The target is a helix-turn-helix DNA binding domain protein from Caudoviricetes, the tailed phages, and the sequence used here may be just one domain of it.

Target sequence: MSGGDTPTTTQAEVDRVWELLMLDLDHAGVPHAGWHLEKGQWGHHDVESRYWLIVDTHNNGRVIQNLGVSRASAYAALSGIRVGVKLACA

Starting minibinder: MSKEEQEKKVKEILDKFEKILKAAEKVENEETLDELEKAFIKAKSEAIDLLKKFDDEDPKIELAMIFGIMMYFIHNIIKYLYLKIKKKKKKKQ

Backbone model:
């Protein structure tokens, strides 16, 4: 099946995997208060790209992780983060 | 493990993941794909073993997130390549 016939990743799908990650972090005992999913600029250069980011609003907006430019890349990156967290905390 | 040893091992594993990604671009047959998968399985095992050696939870979680993203991405590329090569082989019969 070609990628052209596949529905694009929805915001609801990204929000769902985000919620699941938050549960994983709770189970792992990882503090994540203030962690927020947002789309913004990354870096200090004149960069035109906007990225999906995990930021810590309790730490002056420190970027925890860059998830890429699309909802699809963010969904995949968040899914990968879940894999890594489960492996580190098993 | 010292901080310097940790950073060196992290860089080595990340370099292996990047080499696997580059090699994936050139995969055209099952033999080469099998070799790529073996390299990935070994690198993944090394990444997991390194994570278990971290004493401090904060650096461990940060690294786990990075390794998790890379392993997930490479896994999906290899899965895609197997499907692509099987489809190509089936058409030649």
């Amino acid at each position: 099946m070609s990628g052209g016939d596949t529905p694009t990743t929805t915001q609801a799908e990204v929000d769902r995997v985000w919620e699941l990650l938050m549960l994983d972090l709770d189970h792992a005992g990882v503090p994540h208060a203030g962690w927020h999913l947002e789309k913004g600029q990354w870096g200090h250069h004149d960069v035109e790209s906007r990225y999906w980011l995990i930021v810590d609003t309790h730490n002056n907006g420190r970027v925890i992780q860059n998830l890429g430019v699309s909802r699809a890349s963010a969904y995949a990156a968040l899914s990968g983060i879940r894999v890594g967290v489960k492996l580190a905390c098993a | 493990m010292s901080k310097e040893e940790q950073e060196k091992k992290v860089k080595e594993i990340l370099d292996k993941f990047e080499k696997i990604l580059k090699a994936a671009e050139k995969v055209e047959n099952e033999e080469t794909l099998d070799e790529l998968e073996k390299a990935f399985i070994k690198a993944k095992s090394e990444a997991i073993d390194l994570l278990k050696k971290f004493d401090d939870e904060d650096p461990k979680i940060e690294l786990a997130m990075i390794f998790g993203i890379m392993m997930y991405f490479i896994h999906n590329i290899i899965k895609y390549l197997y499907l692509k090569i099987k489809k190509k082989k089936k058409k030649k019969q």

The site centres on a largely nonpolar helical stretch of the target, from Ala76 to Ala88, flanked by Val30 in a loop and Trp35, Ile64 and Gln65 in strands. The binder lays its third helix across it, making contact through Lys60, Ile61, Ala64, Met65, Ile69 and Tyr72, and adds Ile48 from its second helix. Every structure and binding effect described here comes from computation, not measurement. All substitutions are in the binder, and each design is made from, and compared with, the best design so far.

## Design 1

With E62L, G68E and I69L, predicted affinity falls sharply. Binder Glu62 only grazes target Arg62, while Ile69 rests against target Gln65, Ala77 and Ile81. Between them, Gly68 skims target Gly80, Ile81 and Gly84. Facing glycines let helices approach closely, so a glutamate here plausibly brings both crowding and buried charge. The variant has no reliable pose in which to check this.

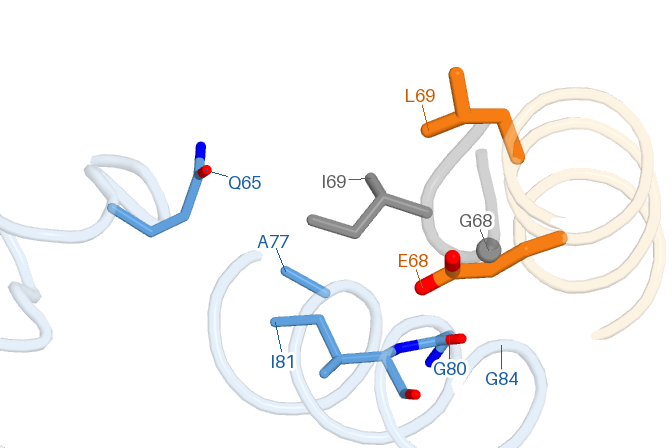
I69L and G68E near target Gln65, Ala77, Gly80, Ile81 and Gly84, with old side chains gray, new ones orange and target residues blue. In every panel, a dashed line is a polar contact in that particular model; the text follows the consensus of the predictions, so the two can differ.

## Design 2

A23M, E57P and M71I together increase predicted affinity, and all are carried forward in the new best design so far. Binder positions 23 and 57 make no lasting contact before or after. Met71 brushes target Leu87, and Ile71 brushes Val83 too. Binder Ile69 gains contact with target Gly80, while Lys60 loses its hydrogen bond to the backbone of target Ala88. A snugger nonpolar fit is possible, but these small changes do not clearly explain the gain.

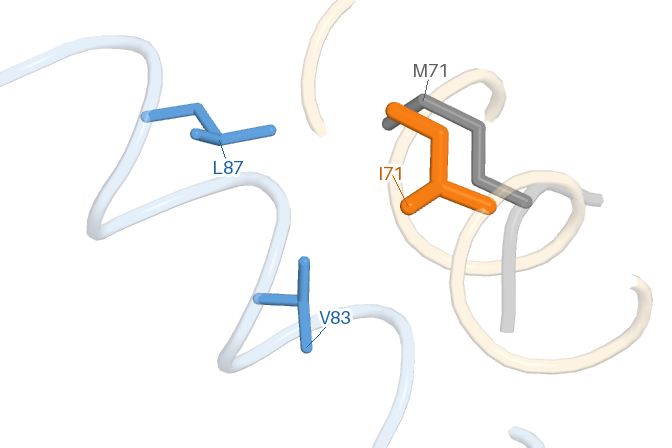
M71I beside target Val83 and Leu87.

## Design 3

The combination of I48V, A64T and G68Q is predicted to bind far worse. Valine shortens the side chain that meets target Leu87. The other substitutions enlarge binder Ala64, which sits against target Gly84, and Gly68, now close to target Gly80, Val83 and Gly84. No dependable pose emerges, perhaps because the added polar bulk holds the helices apart.

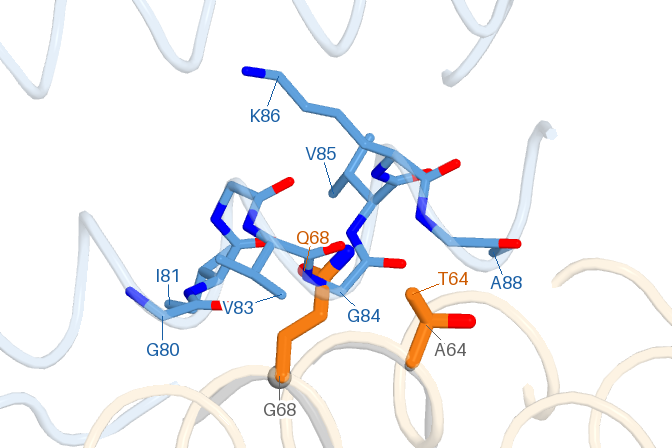
A64T and G68Q, laid onto the earlier design's pose, along target Gly80 to Ala88.

## Design 4

A64Y, I69Y and Y80Q bring a large decrease in predicted affinity. Binder Tyr64 extends beyond target Gly84 to Val85 and Ala88, but Tyr69 trades the isoleucine's contacts with target Gln65, Ala77, Gly80 and Ile81 for Ala76. Binder position 80 stays out of contact.

The pose shifts: binder Ile61 leaves target Val30 for Trp35, Gln65 and Ile81, Lys60 leaves target Ala88, and a salt bridge between binder Glu62 and target Arg62 breaks. The rings seem to fit only by displacing the helix.

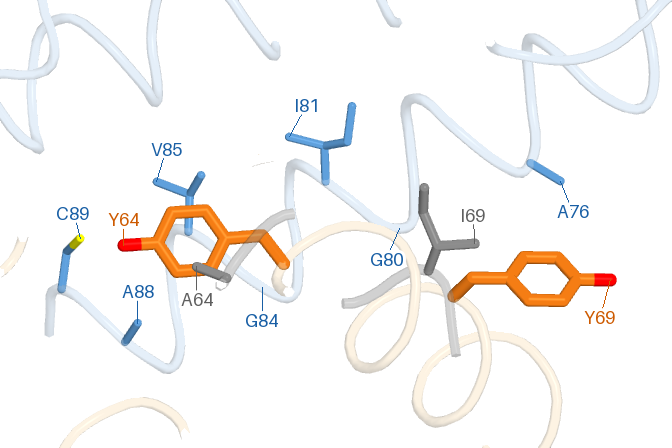
A64Y and I69Y among target Ala76, Gly80, Ile81, Gly84, Val85 and Ala88.

## Design 5

Predicted affinity falls steeply with I48T, I69A and Y80E. Binder Thr48 keeps only a faint touch on target Leu87. Ala69 no longer reaches target Gln65 or Ala77 and merely skims Gly80 and Ile81, while binder position 80 again contacts nothing consistently. Thinner nonpolar packing at both 48 and 69 is the likely cost.

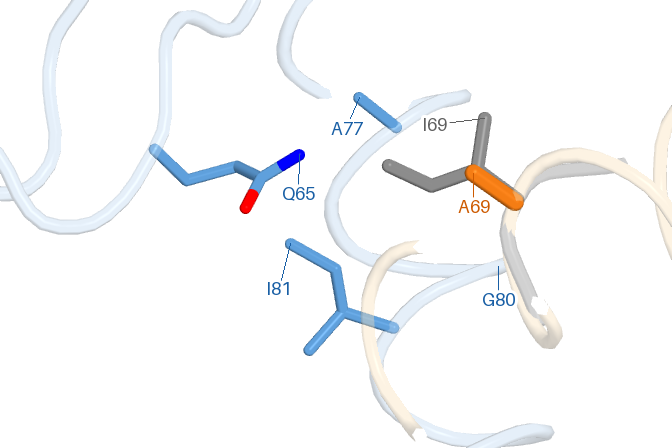
I69A facing target Gln65, Ala77, Gly80 and Ile81.

## Design 6

A64T and G68Q return alongside Y72N, and the design is predicted to bind much worse. Besides enlarging the small residues opposite target Gly84, it removes the binder ring that covers target Ala76, Ser79 and Gly80. The model cannot place it with confidence. Since the same pair appears in design 3, asparagine need not be responsible.

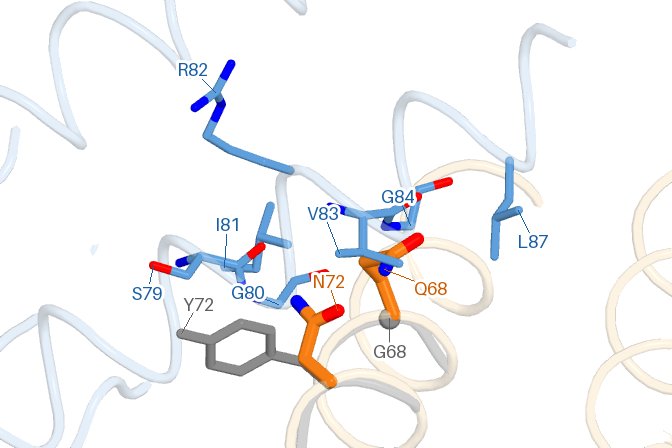
Y72N and G68Q, overlaid on the earlier pose, near target Ser79, Gly80, Val83 and Gly84.

## Design 7

For A64H, G68I and I69H, predicted affinity decreases greatly. Polar rings replace the binder's methyl group against target Gly84 and its isoleucine against target Ile81, and no trustworthy pose remains. Ile68 is nonpolar, so if it contributes to the loss, size is the likelier problem.

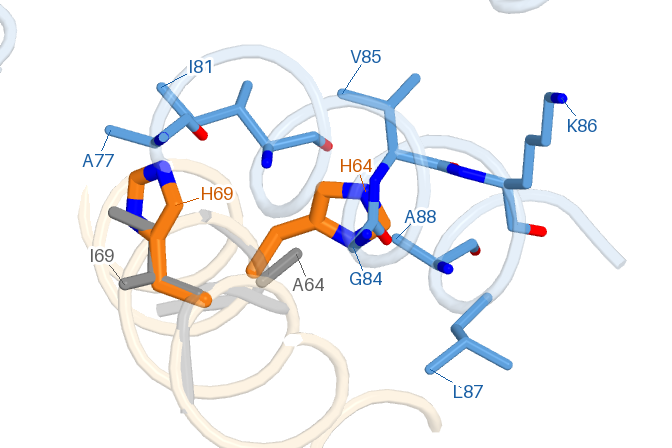
I69H and A64H, overlaid on the earlier pose, near target Ala77, Ile81, Gly84 and Val85.

## Design 8

I61V, M65R and Y72V cause a steep fall in predicted affinity. Binder Ile61 ordinarily meets target Val30 and Val85, and Met65 nestles among target Trp35, Ile64 and Ile81. Arginine would put charge into that greasy pocket, while the valines would cover less surface at either end of the helix's contact face. The variant's placement is too uncertain to distinguish these effects.

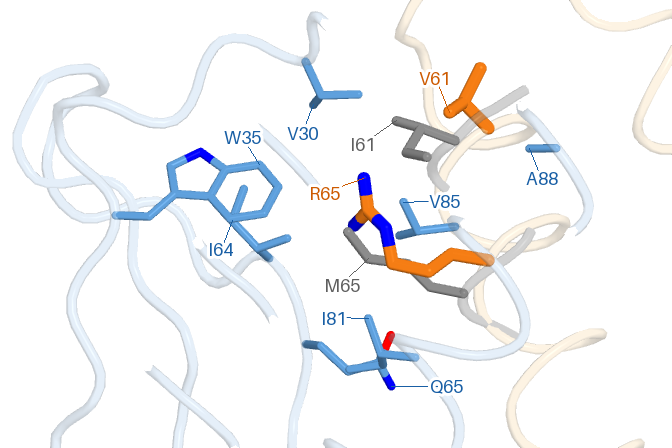
M65R and I61V, overlaid on the earlier pose, near target Val30, Trp35, Ile64, Ile81 and Val85.

## Design 9

Combining G68E, I69A and Y72N makes predicted binding far worse. All three lie around target Gly80, where they would add a charge at close quarters and strip away the binder's cover over target Ala76, Ala77 and Ile81. No convincing complex forms in the model.

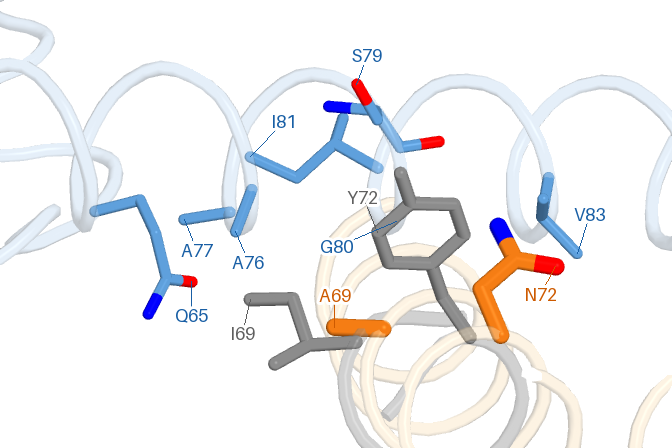
I69A and Y72N, overlaid on the earlier pose, near target Ala76, Ala77, Ser79, Gly80 and Ile81.

## Design 10

With I61T, M65K and F73L, predicted affinity again falls a long way. Binder Phe73 only brushes target Met1, so suspicion rests more on the other two: a hydroxyl beside target Val30 and Val85, and a charge beside target Trp35 and Ile81. This echoes design 8, including the lack of a reliable pose.

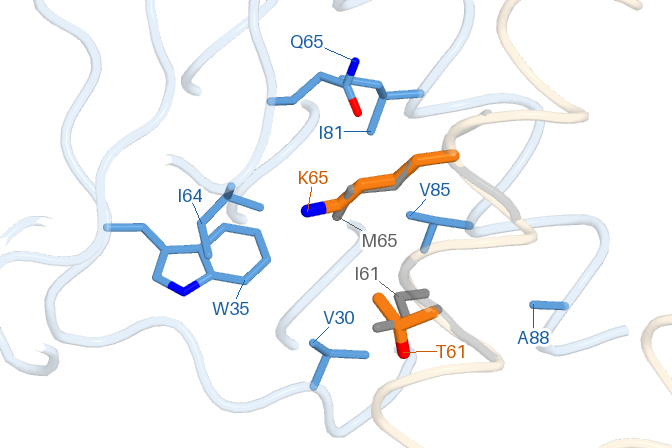
M65K and I61T, overlaid on the earlier pose, near target Val30, Trp35, Ile64, Ile81 and Val85.

## Design 11

The design carrying K60I, A64N and F73G is predicted to bind much worse. Isoleucine replaces the flexible lysine lying against target Ala88, and asparagine puts an amide against target Gly84. Glycine at 73 gives up little contact but may weaken the binder's helix. The pose is unresolved, so these remain possibilities.

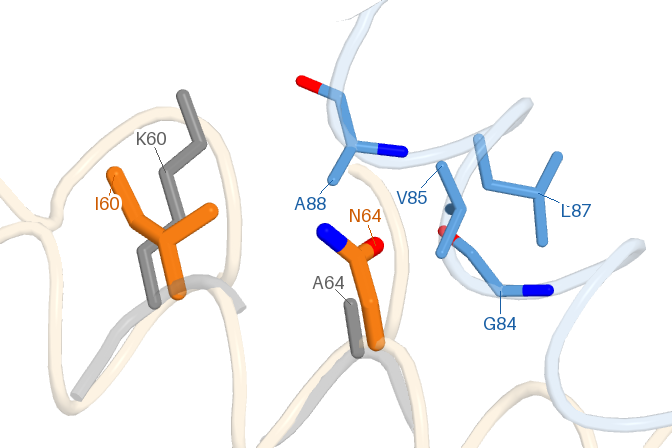
A64N and K60I, overlaid on the earlier pose, near target Gly84, Val85, Leu87 and Ala88.

## Design 12

I48L, A64L and M65N decrease predicted affinity sharply. Leucine preserves nonpolar character opposite target Leu87 and Gly84, but is much larger than the alanine at binder position 64. Asn65 is shorter and more polar than the methionine that reaches target Trp35, Ile64 and Ile81. Crowding beside an underfilled pocket could explain why no firm pose is found.

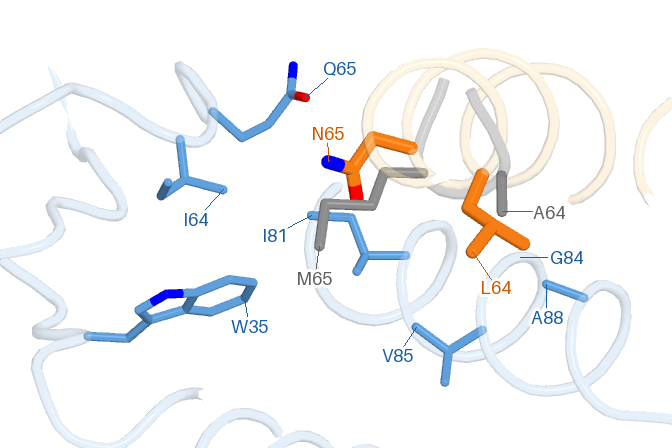
M65N and A64L, overlaid on the earlier pose, near target Trp35, Ile64, Ile81 and Gly84.

## Design 13

After K60Y, I61L and E62G, predicted affinity is far lower. These neighbouring binder positions normally contact target Ala88, target Val30 and Val85, and target Arg62, respectively. Gly62 cannot form the salt bridge and favors a helix less, while the other substitutions reshape the packing. The model offers no secure arrangement to show which matters.

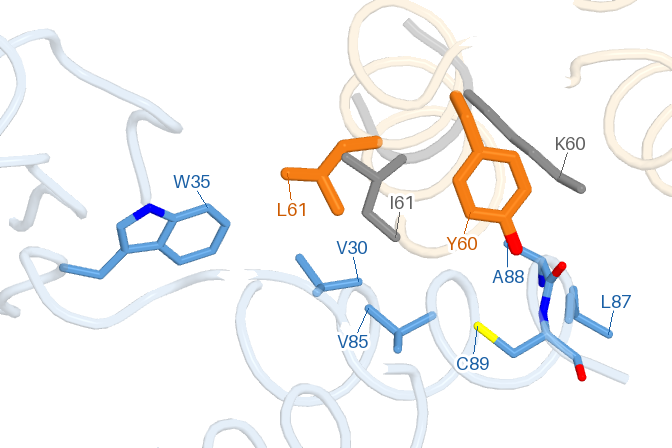
I61L and K60Y, overlaid on the earlier pose, near target Val30, Trp35, Val85 and Ala88.

## Design 14

I48Y, Y72F and F73E leave predicted affinity essentially unchanged, and are not carried forward. Binder Tyr48 keeps target Leu87 and reaches Ala90. Phe72 retains target Ala76, Ser79 and Gly80 and adds Val83, suggesting that the ring matters more than its hydroxyl. Binder Leu51 also meets target Leu87. Against this, Glu73 loses the light touch on target Met1, and binder Ile69 loses target Gly80. The substitutions look tolerable, though gains and losses may cancel.

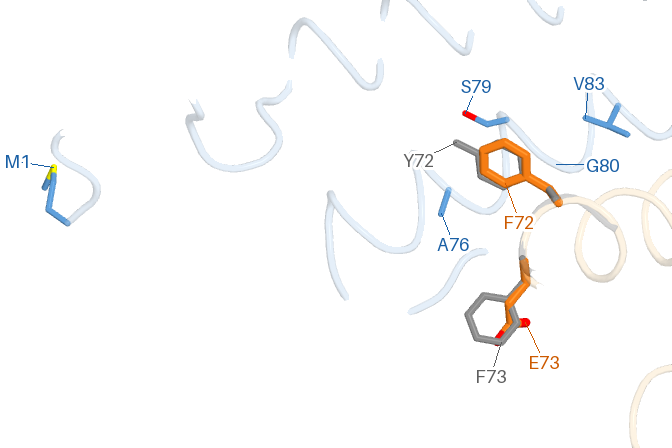
Y72F and F73E with target Met1, Ala76, Ser79, Gly80 and Val83.

## Design 15

G68R, I71V and Y72F produce a large fall in predicted affinity, with no credible pose. Phe72 is accommodated in design 14, and Val71 trims a side chain only lightly touching target Val83 and Leu87. That points to Arg68, which would have to fit in the narrow space over target Gly80 and Gly84.

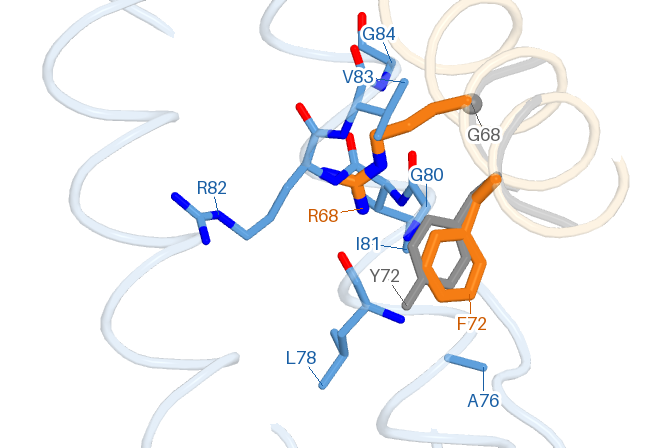
Y72F and G68R, overlaid on the earlier pose, near target Ala76, Gly80, Val83 and Gly84.

## Design 16

With I48L, I69F and Y80F, the design is predicted to bind far worse. Binder position 80 lies outside the interface, and Leu48 is a modest change beside target Leu87. Phe69 may be too bulky for the isoleucine's place against target Gln65, Ala77, Gly80 and Ile81, as tyrosine seems to be in design 4. Without a settled pose, the cause stays open.

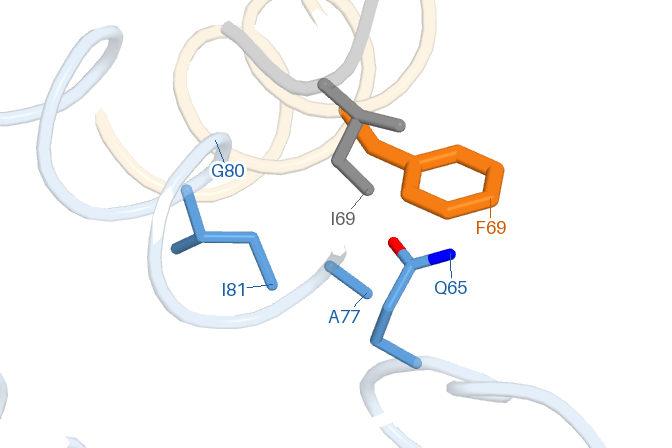
I69F near target Gln65, Ala77, Gly80 and Ile81.

## Design 17

Predicted affinity decreases heavily with K60T, A64H and M65I. Threonine shortens the binder's reach toward target Ala88, and histidine again puts a ring against target Gly84. Ile65 stays nonpolar, but its branched shape may not follow methionine in among target Trp35, Ile64 and Ile81. The binder's placement is uncertain here too.

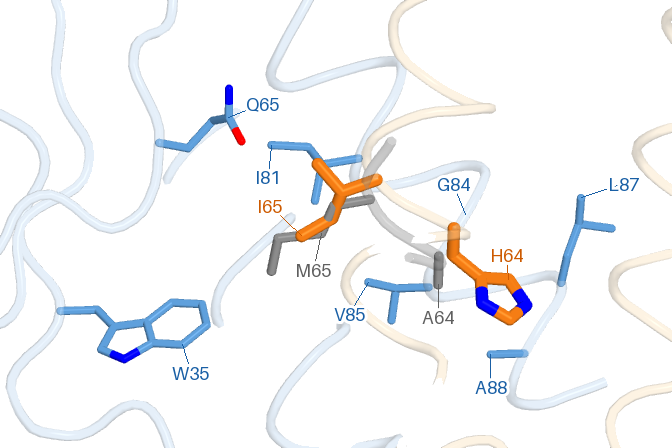
M65I and A64H near target Trp35, Gln65, Ile81, Gly84 and Val85.

## Design 18

Predicted affinity rises with K11Q, I48V and L51M, and all three are kept. Binder position 11 stays clear of the target, and Val48 maintains the contact with target Leu87. Met51 reaches target Ala88, whereas Leu51 has no consistent partner. Binder Ala64 also gains target Val85, although the Glu62 salt bridge to target Arg62 and the Ile69 contact with target Gly80 disappear.

Methionine's extra reach is an attractive explanation, but it is not tested alone. The presence of Val48 here also suggests that the loss in design 3 comes from positions 64 and 68.

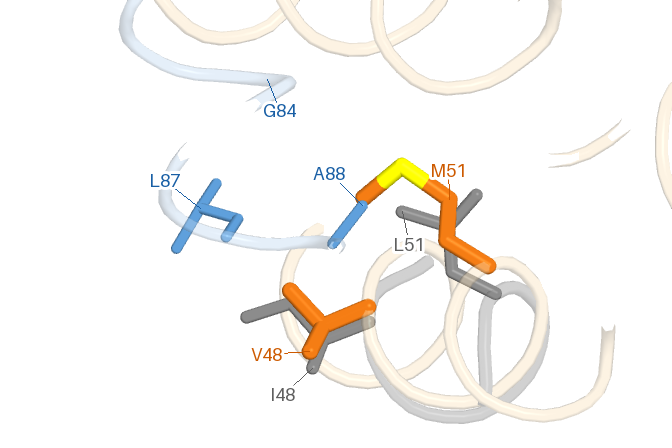
L51M and I48V beside target Gly84, Leu87 and Ala88.

## What the predictions favor

Design 18 is the best overall. It carries K11Q, A23M, I48V, L51M, E57P and M71I, has a confidently modelled interface, and is predicted to bind far better than the starting design.

Final sequence: MSKEEQEKKVQEILDKFEKILKMAEKVENEETLDELEKAFIKAKSEAVDLMKKFDDPDPKIELAMIFGIMIYFIHNIIKYLYLKIKKKKKKKQ

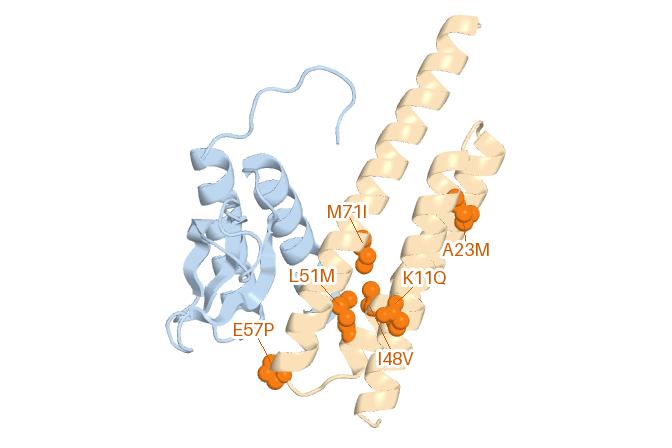
The final complex, with the target pale blue, the binder pale orange and side chains that differ from the start as orange spheres.

The predictions favor a closely fitted, mostly nonpolar third helix. Binder Gly68 and Ala64 stay small opposite target Gly80 and Gly84. Around them, Ile61 meets target Val30, flexible Met65 lies among target Trp35, Ile64, Gln65 and Ile81, and Ile69 covers target Gln65, Ala77 and Ile81. An aromatic ring at binder position 72, tyrosine or apparently phenylalanine, suits target Ala76, Ser79 and Gly80.

There is more freedom at the edge, where binder Lys44, Val48 and Ile71 contact target Leu87, and Met51 and Lys60 contact target Ala88. Position 48 accommodates isoleucine, valine or tyrosine, and the salt bridge to target Arg62 appears dispensable.

Because substitutions always come in groups, individual preferences remain inferences. The pattern argues against enlarging binder positions 64 or 68, putting polar or charged groups at 61 or 65, and either shrinking Ile69 or replacing it with a ring. The predictions favor keeping that central fit and extending nonpolar contact around target Leu87 and Ala88.